# Nanobody mutations at a bacterial CarboxypepD_reg-like domain

A tryptophan on a beta strand is the most distinctive residue of this site, which belongs to a bacterial CarboxypepD_reg-like domain-containing protein. All structures and outcomes here are computed predictions, untested by experiment.

Target sequence: MRFKITFFISFFFCIFSAFGQRTLSGKTIDQFLESAIGITIFDKDTTKIGQSDLNGYFQIELPKETDTLIFAGVGYEWATIAVPKECKNLELVLFMASTYDFMSPKKVDRLRKKEFEKLSELHTQAFQKGIFKTEKPCAIRKFEPDFPELDKIRRQHKLTKKEIKTKFKELKIGDIIKVPTQTWSAYTNGTDFGCLITGMVIGKNKKKRGYNLIIKVTDNLCEKDKAIYNGNPVKIGDSITHNMKYFKIITE

Starting nanobody: QVQLVETGGGLVQAGGSLRLSCAASGSTSSVYSYGWFRQAPGKEREFVATIAAKLDLTYYADSVKGRFTISRDNGKNMVYLQMHSLKPEDTAIYYCAADKGRRLPTRVGYNYWGQGTQVTVSS

Computed backbone of the complex, before any changes:
Amino acid sequence: MRFKITFFISFFFCIFSAFGQRTLSGKTIDQFLESAIGITIFDKDTTKIGQSDLNGYFQIELPKETDTLIFAGVGYEWATIAVPKECKNLELVLFMASTYDFMSPKKVDRLRKKEFEKLSELHTQAFQKGIFKTEKPCAIRKFEPDFPELDKIRRQHKLTKKEIKTKFKELKIGDIIKVPTQTWSAYTNGTDFGCLITGMVIGKNKKKRGYNLIIKVTDNLCEKDKAIYNGNPVKIGDSITHNMKYFKIITE
Amino acid sequence: QVQLVETGGGLVQAGGSLRLSCAASGSTSSVYSYGWFRQAPGKEREFVATIAAKLDLTYYADSVKGRFTISRDNGKNMVYLQMHSLKPEDTAIYYCAADKGRRLPTRVGYNYWGQGTQVTVSS
């Protein structure tokens, strides 16, 4: 009786462990095909679940339903990985973080994307050299911009040269338009795209550098006292000059 | 979009302790890392410590490791630098920095910076 109860208890623990767990192993390397040492592995809830060794290898136990891991380390660009449930061997290239001193947010993400686009080639090279065991990556990765709102705002608000010329001709003095804020931080040399301001067109000119609208601010959809345009706070009643090449206006 | 204000600087005797605070405001939900840097007169700004805003990761410059501790308060948007065993060579303006990149930068490429707080360590 007592021996059988102990056997069932041990069997029950083994079943729960095997049912709810999977082993994921793999290797982390950098863009120079050298081992990425000391990479910490987190789940989606930011709990530490593992770390790479001195040769870039890792082995972790995780729930079978785990679908997202974060690979993070000092001096590396972090990677958020959607891990397929059948992935047993996860081999990753992690990019060493570059210095981006005095670069605009747009330039930073452009350079980072250019490096990211080498990922498929780097994986193939690692496989051909015997550093990686699997020719095809276990997971598909997407580029993660530092400034994701910049791409969204840029696409929403940028006009073609033809659209700018057409819209400039159509706009009349007194028309109400919305423009995105664009600021520079003195400390980061960056651009902050936070919100829209509303204004009345009070002037138009075409200079050698483009089509300009002179706009008297009539409303501010931003947080109180947070609207900044060309490095200056903007308030109701102010006039700003908007070059249409930077962001498209919104006439609705 | 992120404003940083350092406090807690001052004059302290060698071997003493000091705690710096950095209050972050604005769009802090987009910050992935905070850092402390320092700049002595006539020298370049140098890295002191960094902490992830959303992960349990920290890193220290060799010159301060074991003497300084970086921490954060999840609910108050505060970052701290606890300094112990202070030396005259720790005398500098200390800057808090914040970065939107998903990384822990150890160089001056952070997106946002505070105005700094003076720390003076007398012999």
């Amino acid at each position: 009786m007592r021996f059988k109860i102990t056997f069932f208890i041990s069997f029950f623990f083994c079943i729960f462990s095997a049912f709810g767990q999977r082993t994921l192993s793999g290797k982390t390397i950098d863009q120079f095909l050298e081992s990425a040492i000391g990479i910490t592995i987190f789940d989606k809830d930011t709990t530490k679940i593992g770390q790479s060794d001195l040769n870039g290898y890792f082995q972790i136990e995780l729930p079978k339903e785990t679908d997202t891991l974060i690979f993070a380390g000092v001096g590396y660009e972090w990677a958020t990985i959607a891990v397929p449930k059948e992935c047993k061997n996860l081999e990753l290239v992690l990019f060493m973080a570059s210095t981006y001193d005095f670069m605009s947010p747009k330039k930073v993400d452009r350079l980072r994307k250019k490096e990211f686009e080498k990922l498929s080639e780097l994986h193939t090279q690692a496989f051909q050299k015997g550093i990686f065991k699997t020719e095809k990556p276990c997971a598909i990765r997407k580029f993660e911009p530092d400034f994701p709102e910049l791409d969204k705002i840029r696409r929403q608000h940028k006009l073609t040269k033809k659209e700018i010329k057409t819209k400039f001709k159509e706009l009349k003095i007194g028309d109400i338009i919305k423009v995105p804020t664009q600021t520079w931080s003195a400390y980061t040399n960056g651009t902050d795209f936070g919100c829209l301001i509303t204004g009345m067109v009070i002037g138009k000119n075409k200079k050698k550098r483009g089509y300009n609208l002179i706009i008297k601010v009539t409303d501010n959809l931003c947080e109180k006292d947070k609207a900044i345009y060309n490095g200056n706070p903007v308030k109701i009643g102010d006039s700003i000059t908007h070059n249409m090449k930077y962001f498209k206006i919104i006439t609705e | 979009q992120v404003q940083l204000v350092e406090t807690g600087g001052g004059l302290v005797q060698a071997g003493g302790s000091l705690r710096l605070s950095c209050a972050a405001s604005g769009s802090t939900s987009s910050v992935y890392s905070y850092g402390w840097f320092r700049q002595a007169p006539g020298k370049e700004r140098e890295f002191v410590a960094t902490i992830a805003a959303k992960l349990d990761l920290t890193y220290y410059a060799d010159s301060v490791k074991g003497r300084f501790t970086i921490s954060r308060d999840n609910g108050k948007n505060m970052v701290y630098l606890q300094m112990h065993s202070l030396k005259p060579e720790d005398t500098a303006i200390y800057y808090c920095a914040a970065d939107k990149g998903r990384r822990l930068p150890t160089r001056v490429g952070y997106n946002y910076w505070g105005q700094g707080t003076q720390v003076t360590v007398s012999s």

Numbering is sequential along each chain, without an antibody scheme. The tryptophan, target W78, initially meets all three binder CDR loops. Each candidate is compared with its parent, the best design so far.

## 1. Positions 104 and 108

The mutations are L to W at position 104 and V to R at position 108, both in CDR3. Binder L104 packs against target V74 and W78, while binder V108 grazes target D101. The candidate is predicted to hold the target far less firmly and is dropped. No reliable pose emerges. Tryptophan may crowd the hydrophobic patch, but either mutation could be responsible.

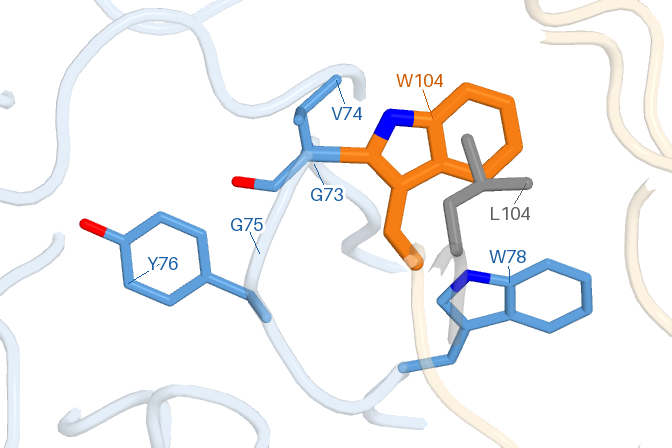
L to W at position 104 near target V74 and W78, with the old side chain gray, the new one orange and target residues blue. Here and below, any dashes link polar atoms that lie close in one sampled model; only those that persist from model to model count as bonds in the text.

## 2. Position 111

The mutation is N to W at position 111, where the CDR3 asparagine rests against target F147. Predicted affinity goes up, and the candidate becomes the parent. The tryptophan reaches both target F147 and Y187. Added aromatic packing probably outweighs the lost hydrogen bond between binder G109 and target D101.

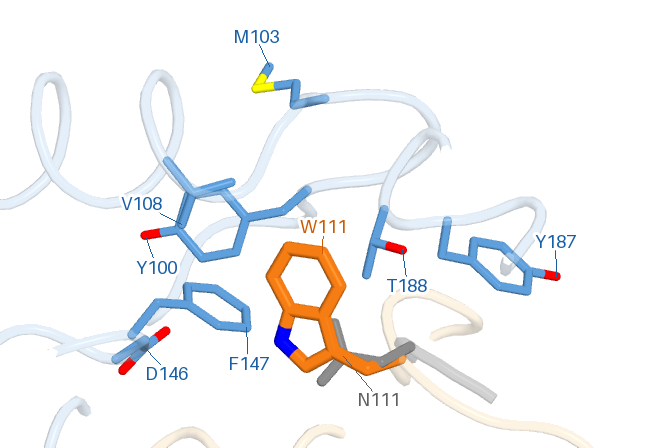
N to W at position 111, near target F147 and Y187.

## 3. Positions 103 and 104

This candidate combines R to G at position 103 with L to V at position 104. Binder R103 forms salt bridges with target E77 and D146, and binder L104 contacts target V74. In the computational screen, the pair is predicted to weaken binding greatly and is discarded. The model finds no dependable pose. Shortening neighboring side chains may remove too much contact.

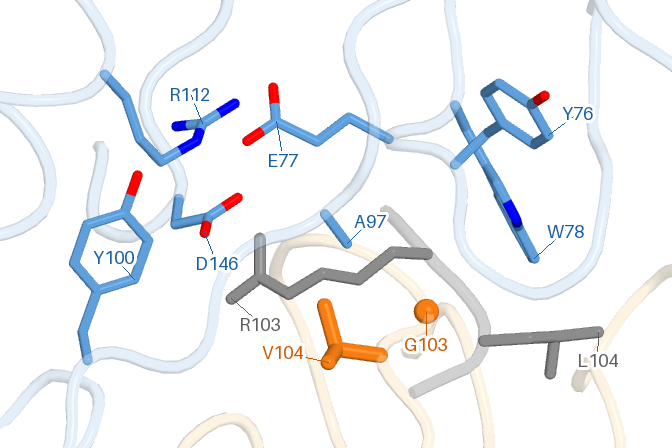
R to G at position 103 and L to V at position 104, near target E77, W78 and D146.

## 4. Position 56

The mutation is D to Y at position 56 in CDR2. The aspartate engages target K48 through a salt bridge and a backbone hydrogen bond. Modelled binding comes out far weaker, so the parent stays. Tyrosine cannot supply the negative charge, but without a credible pose the cause is uncertain.

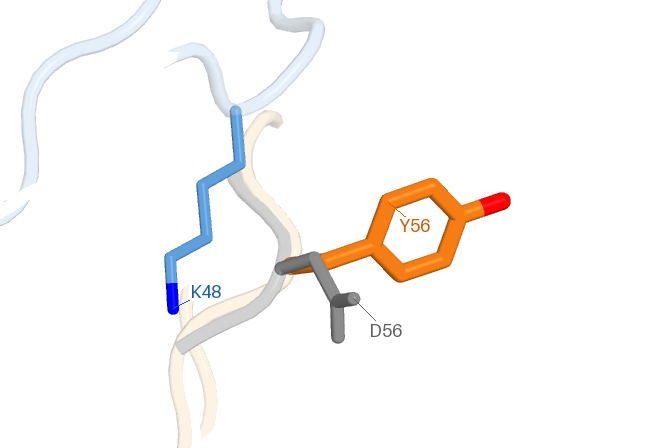
D to Y at position 56, beside target K48.

## 5. Position 56

Here the mutation is D to I at position 56, again replacing the partner of target K48. The variant performs far worse than the parent in the prediction and is set aside. Isoleucine only brushes target F42, and binder R103 loses its salt bridge with target E77. This distant change suggests a disturbance extending beyond the local ion pair.

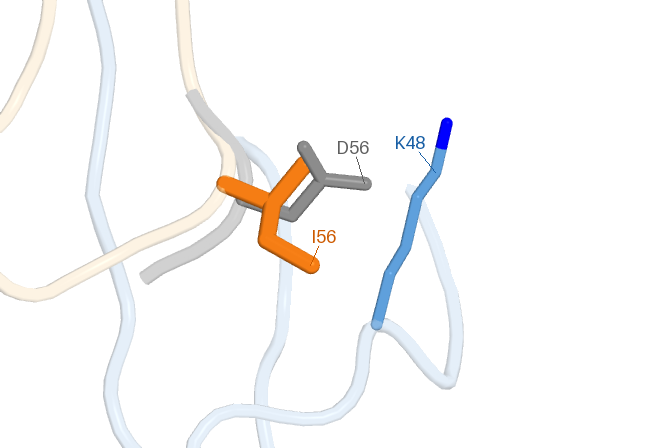
D to I at position 56, beside target K48.

## 6. Positions 32 and 105

The mutations are Y to K at position 32 in CDR1 and P to I at position 105 in CDR3. The tyrosine lies against target W78, while the proline has no consistent target contact. Here the pair raises predicted binding, and both carry forward. Binder K32 just reaches target W78, binder I105 skims target A97 and T99, and binder D56 releases target K48. These contacts do not explain the gain.

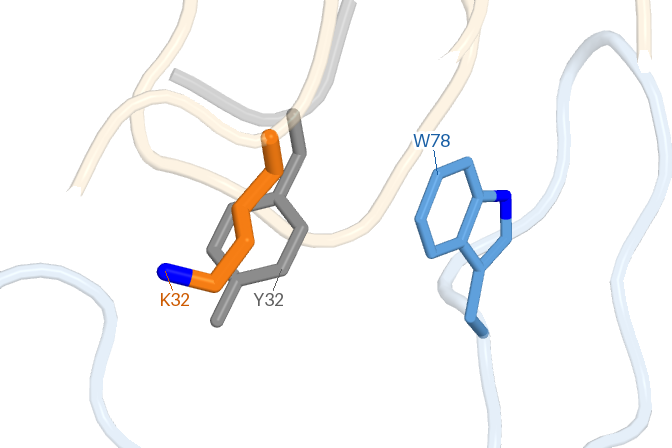
Y to K at position 32, beside target W78.

## 7. Positions 102 and 104

This candidate has R to Y at position 102 and L to F at position 104. Binder R102 pairs backbones with target W78, hydrogen-bonds to target T80 and forms a salt bridge with target E144. Binder L104 contacts target V74 and W78 and pairs backbones with target G75.

The candidate is predicted to grip much less firmly and is dropped. Both rings pack against the target, but the T80, E144 and G75 bonds disappear, as do salt bridges from binder K100 and R103. The rings may distort CDR3's fit.

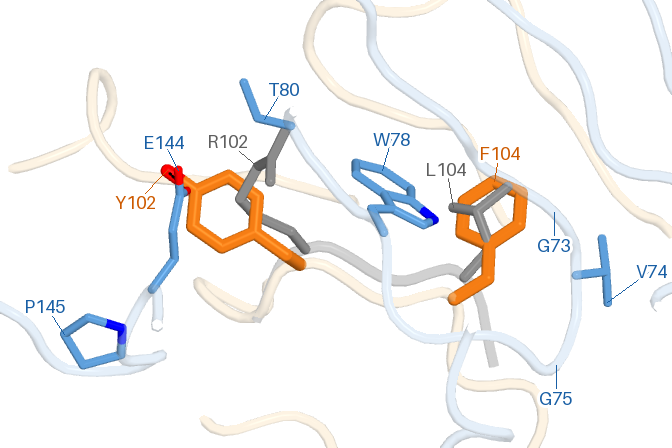
R to Y at position 102 and L to F at position 104, near target V74, W78 and E144.

## 8. Positions 103 and 107

The mutations are R to L at position 103 and R to Y at position 107. Binder R103 bridges target E77 and D146, while binder R107 grazes target T99. Predicted affinity falls sharply, and the parent stays. The pose shifts: leucine moves to target V74 and G75, tyrosine finds no stable partner, and binder R102 leaves target W78. Removing two positive charges may unsettle the loop on this acidic surface.

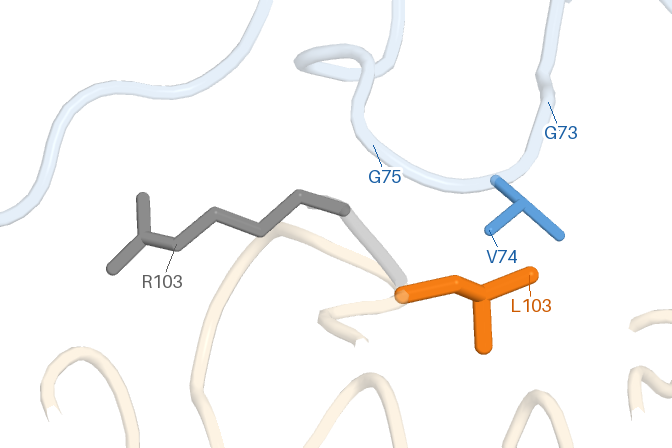
R to L at position 103 near target V74 and G75, with the old binder laid onto the new pose.

## 9. Positions 56 and 102

This candidate combines D to I at position 56 with R to Q at position 102. The aspartate now only brushes target F42, while the arginine engages target W78, T80 and E144. The screen predicts much weaker binding, and neither mutation is kept. Isoleucine still brushes target F42, and glutamine retains the W78 contacts but only hydrogen-bonds to E144. Position 56 is suspect given candidate 5, although no K48 salt bridge remains to lose.

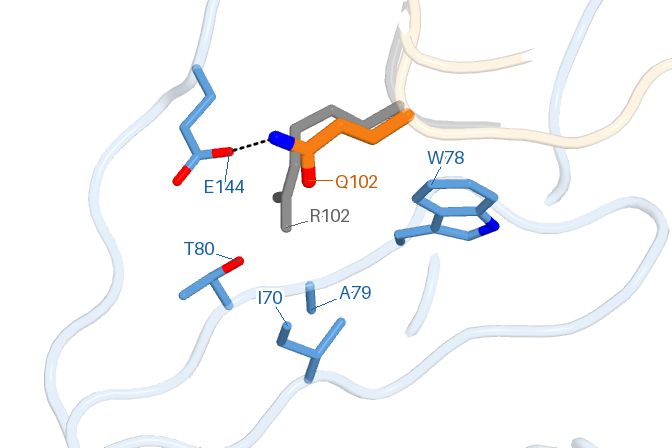
R to Q at position 102, near target W78, T80 and E144.

## 10. Position 102

The mutation is R to S at position 102, replacing the arginine that contacts target W78, T80 and E144. Computed binding comes out about equal, and the parent is retained. Serine gives up T80 and E144 but keeps the packing and backbone hydrogen bond with W78. The arginine's charged tip therefore appears dispensable.

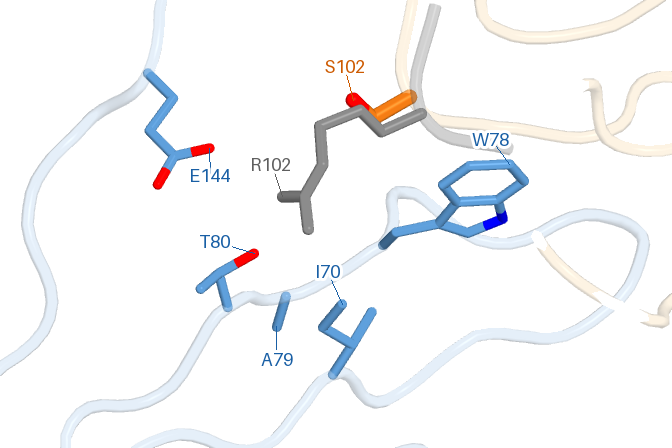
R to S at position 102, near target W78, T80 and E144.

## 11. Positions 100 and 103

The mutations are K to Y at position 100 and R to K at position 103. Binder K100 contacts target F147 and forms salt bridges with target E149 and D192. Binder R103 bridges target E77 and D146, close to the like-charged target R112.

The variant is predicted to perform on par with the parent, which stays. In a shifted pose, tyrosine skims target D146 and F147, and lysine keeps only target A97. New hydrogen bonds from binder R102 to target P145 and D146 may offset the lost salt bridges.

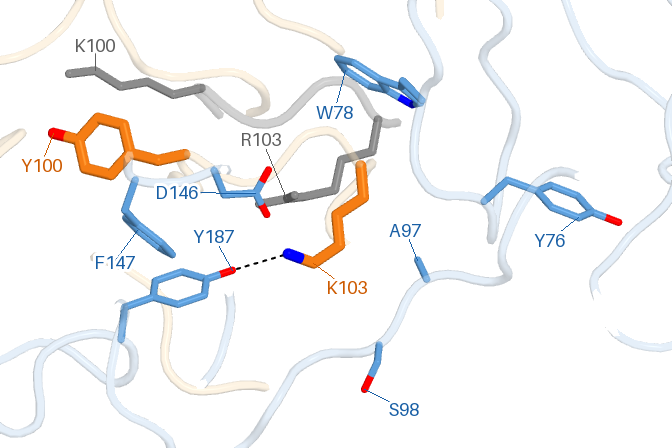
R to K at position 103 and K to Y at position 100, near target A97, D146 and F147.

## 12. Positions 100 and 110

This candidate has K to R at position 100 and Y to N at position 110. The lysine engages target F147, E149 and D192, while the tyrosine grazes target N189. Here the pair raises predicted binding and enters the parent.

The pose shifts, moving binder W111 from target F147 and N189 to target T99. Arginine keeps F147 and E149, loses D192 and hydrogen-bonds to the target D146 backbone. Asparagine lightly touches target Y100, D101 and T188. Arginine's additional hydrogen-bond donors may help, but neither mutation is tested alone.

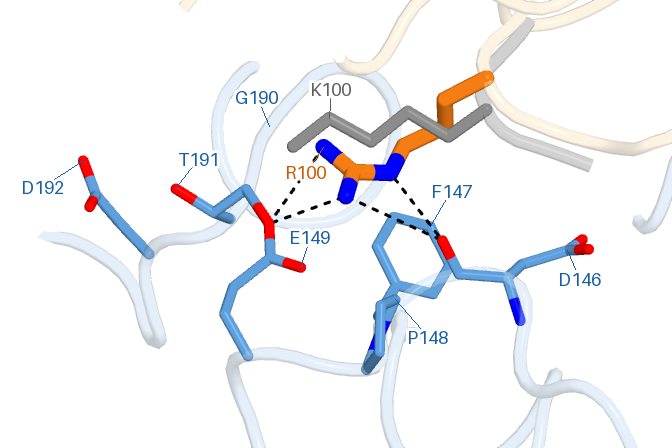
K to R at position 100, near target D146, F147 and E149.

## 13. Positions 100 and 110

The mutations are R to N at position 100 and N to G at position 110. The arginine engages target D146, F147 and E149, and the asparagine brushes target Y100, D101 and T188. The candidate is predicted to hold the target less firmly and is dropped. Binder N100 keeps only F147, while glycine skims target T99 and D101. Binder R103 also loses its bridge to target E77, so reduced charge pairing may contribute.

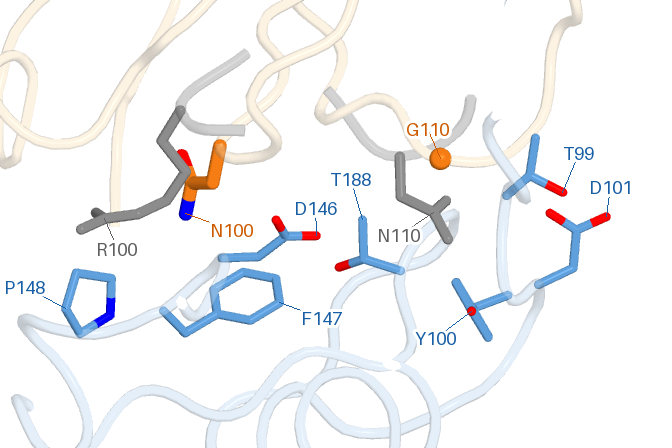
R to N at position 100 and N to G at position 110, near target D101, D146 and F147.

## 14. Positions 56 and 104

This candidate combines D to W at position 56 with L to A at position 104. The aspartate grazes target F42, and the leucine lies against target V74 and W78. Predicted affinity drops steeply, and the parent stays. No trustworthy pose results. Bulk at 56 or lost packing at 104 could each be responsible.

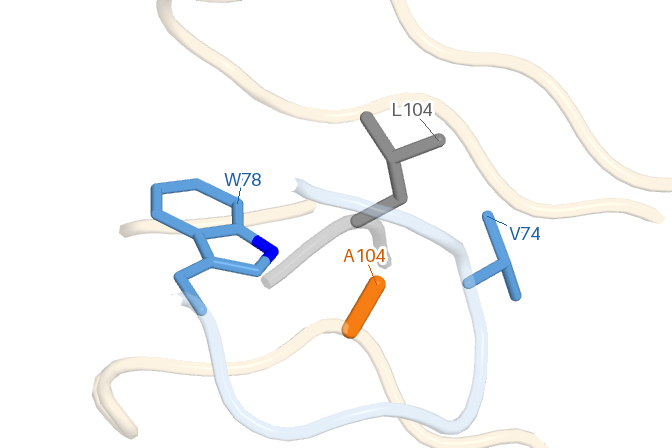
L to A at position 104, near target V74 and W78.

## What the predictions favor

Candidate 12 is the best design, with a confidently modelled interface and far stronger predicted binding than the start. It carries K32, R100, I105, N110 and W111.

Final nanobody: QVQLVETGGGLVQAGGSLRLSCAASGSTSSVKSYGWFRQAPGKEREFVATIAAKLDLTYYADSVKGRFTISRDNGKNMVYLQMHSLKPEDTAIYYCAADRGRRLITRVGNWYWGQGTQVTVSS

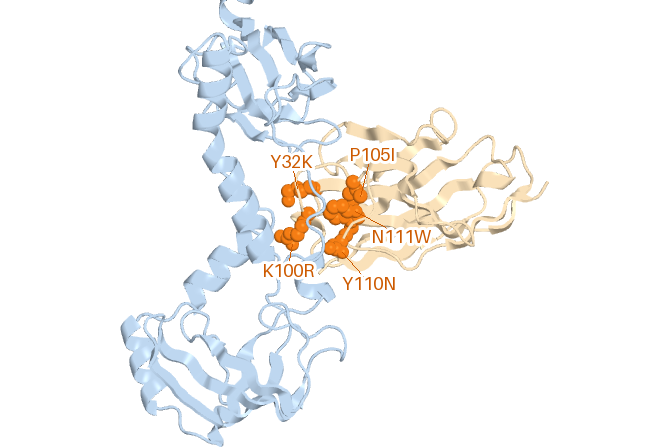
The final complex, with the target pale blue, the binder pale orange and side chains that differ from the start as orange spheres.

The predictions favor hydrophobic cover around target W78 and V74, supplied by binder A52, L55, L57, Y59 and L104. Leucine appears to suit position 104: every larger or smaller replacement fares far worse, though always alongside another mutation. Binder position 102 pairs backbones with target W78 and accepts serine as well as arginine.

Arginines at binder positions 100 and 103 complement target E149, E77 and D146, although one shifted pose does about as well without their salt bridges. Tryptophan is favored over asparagine at binder position 111. The predictions argue against hydrophobic replacements for binder D56, even though its K48 salt bridge is expendable, and against paired changes that remove the positive charge at binder position 103.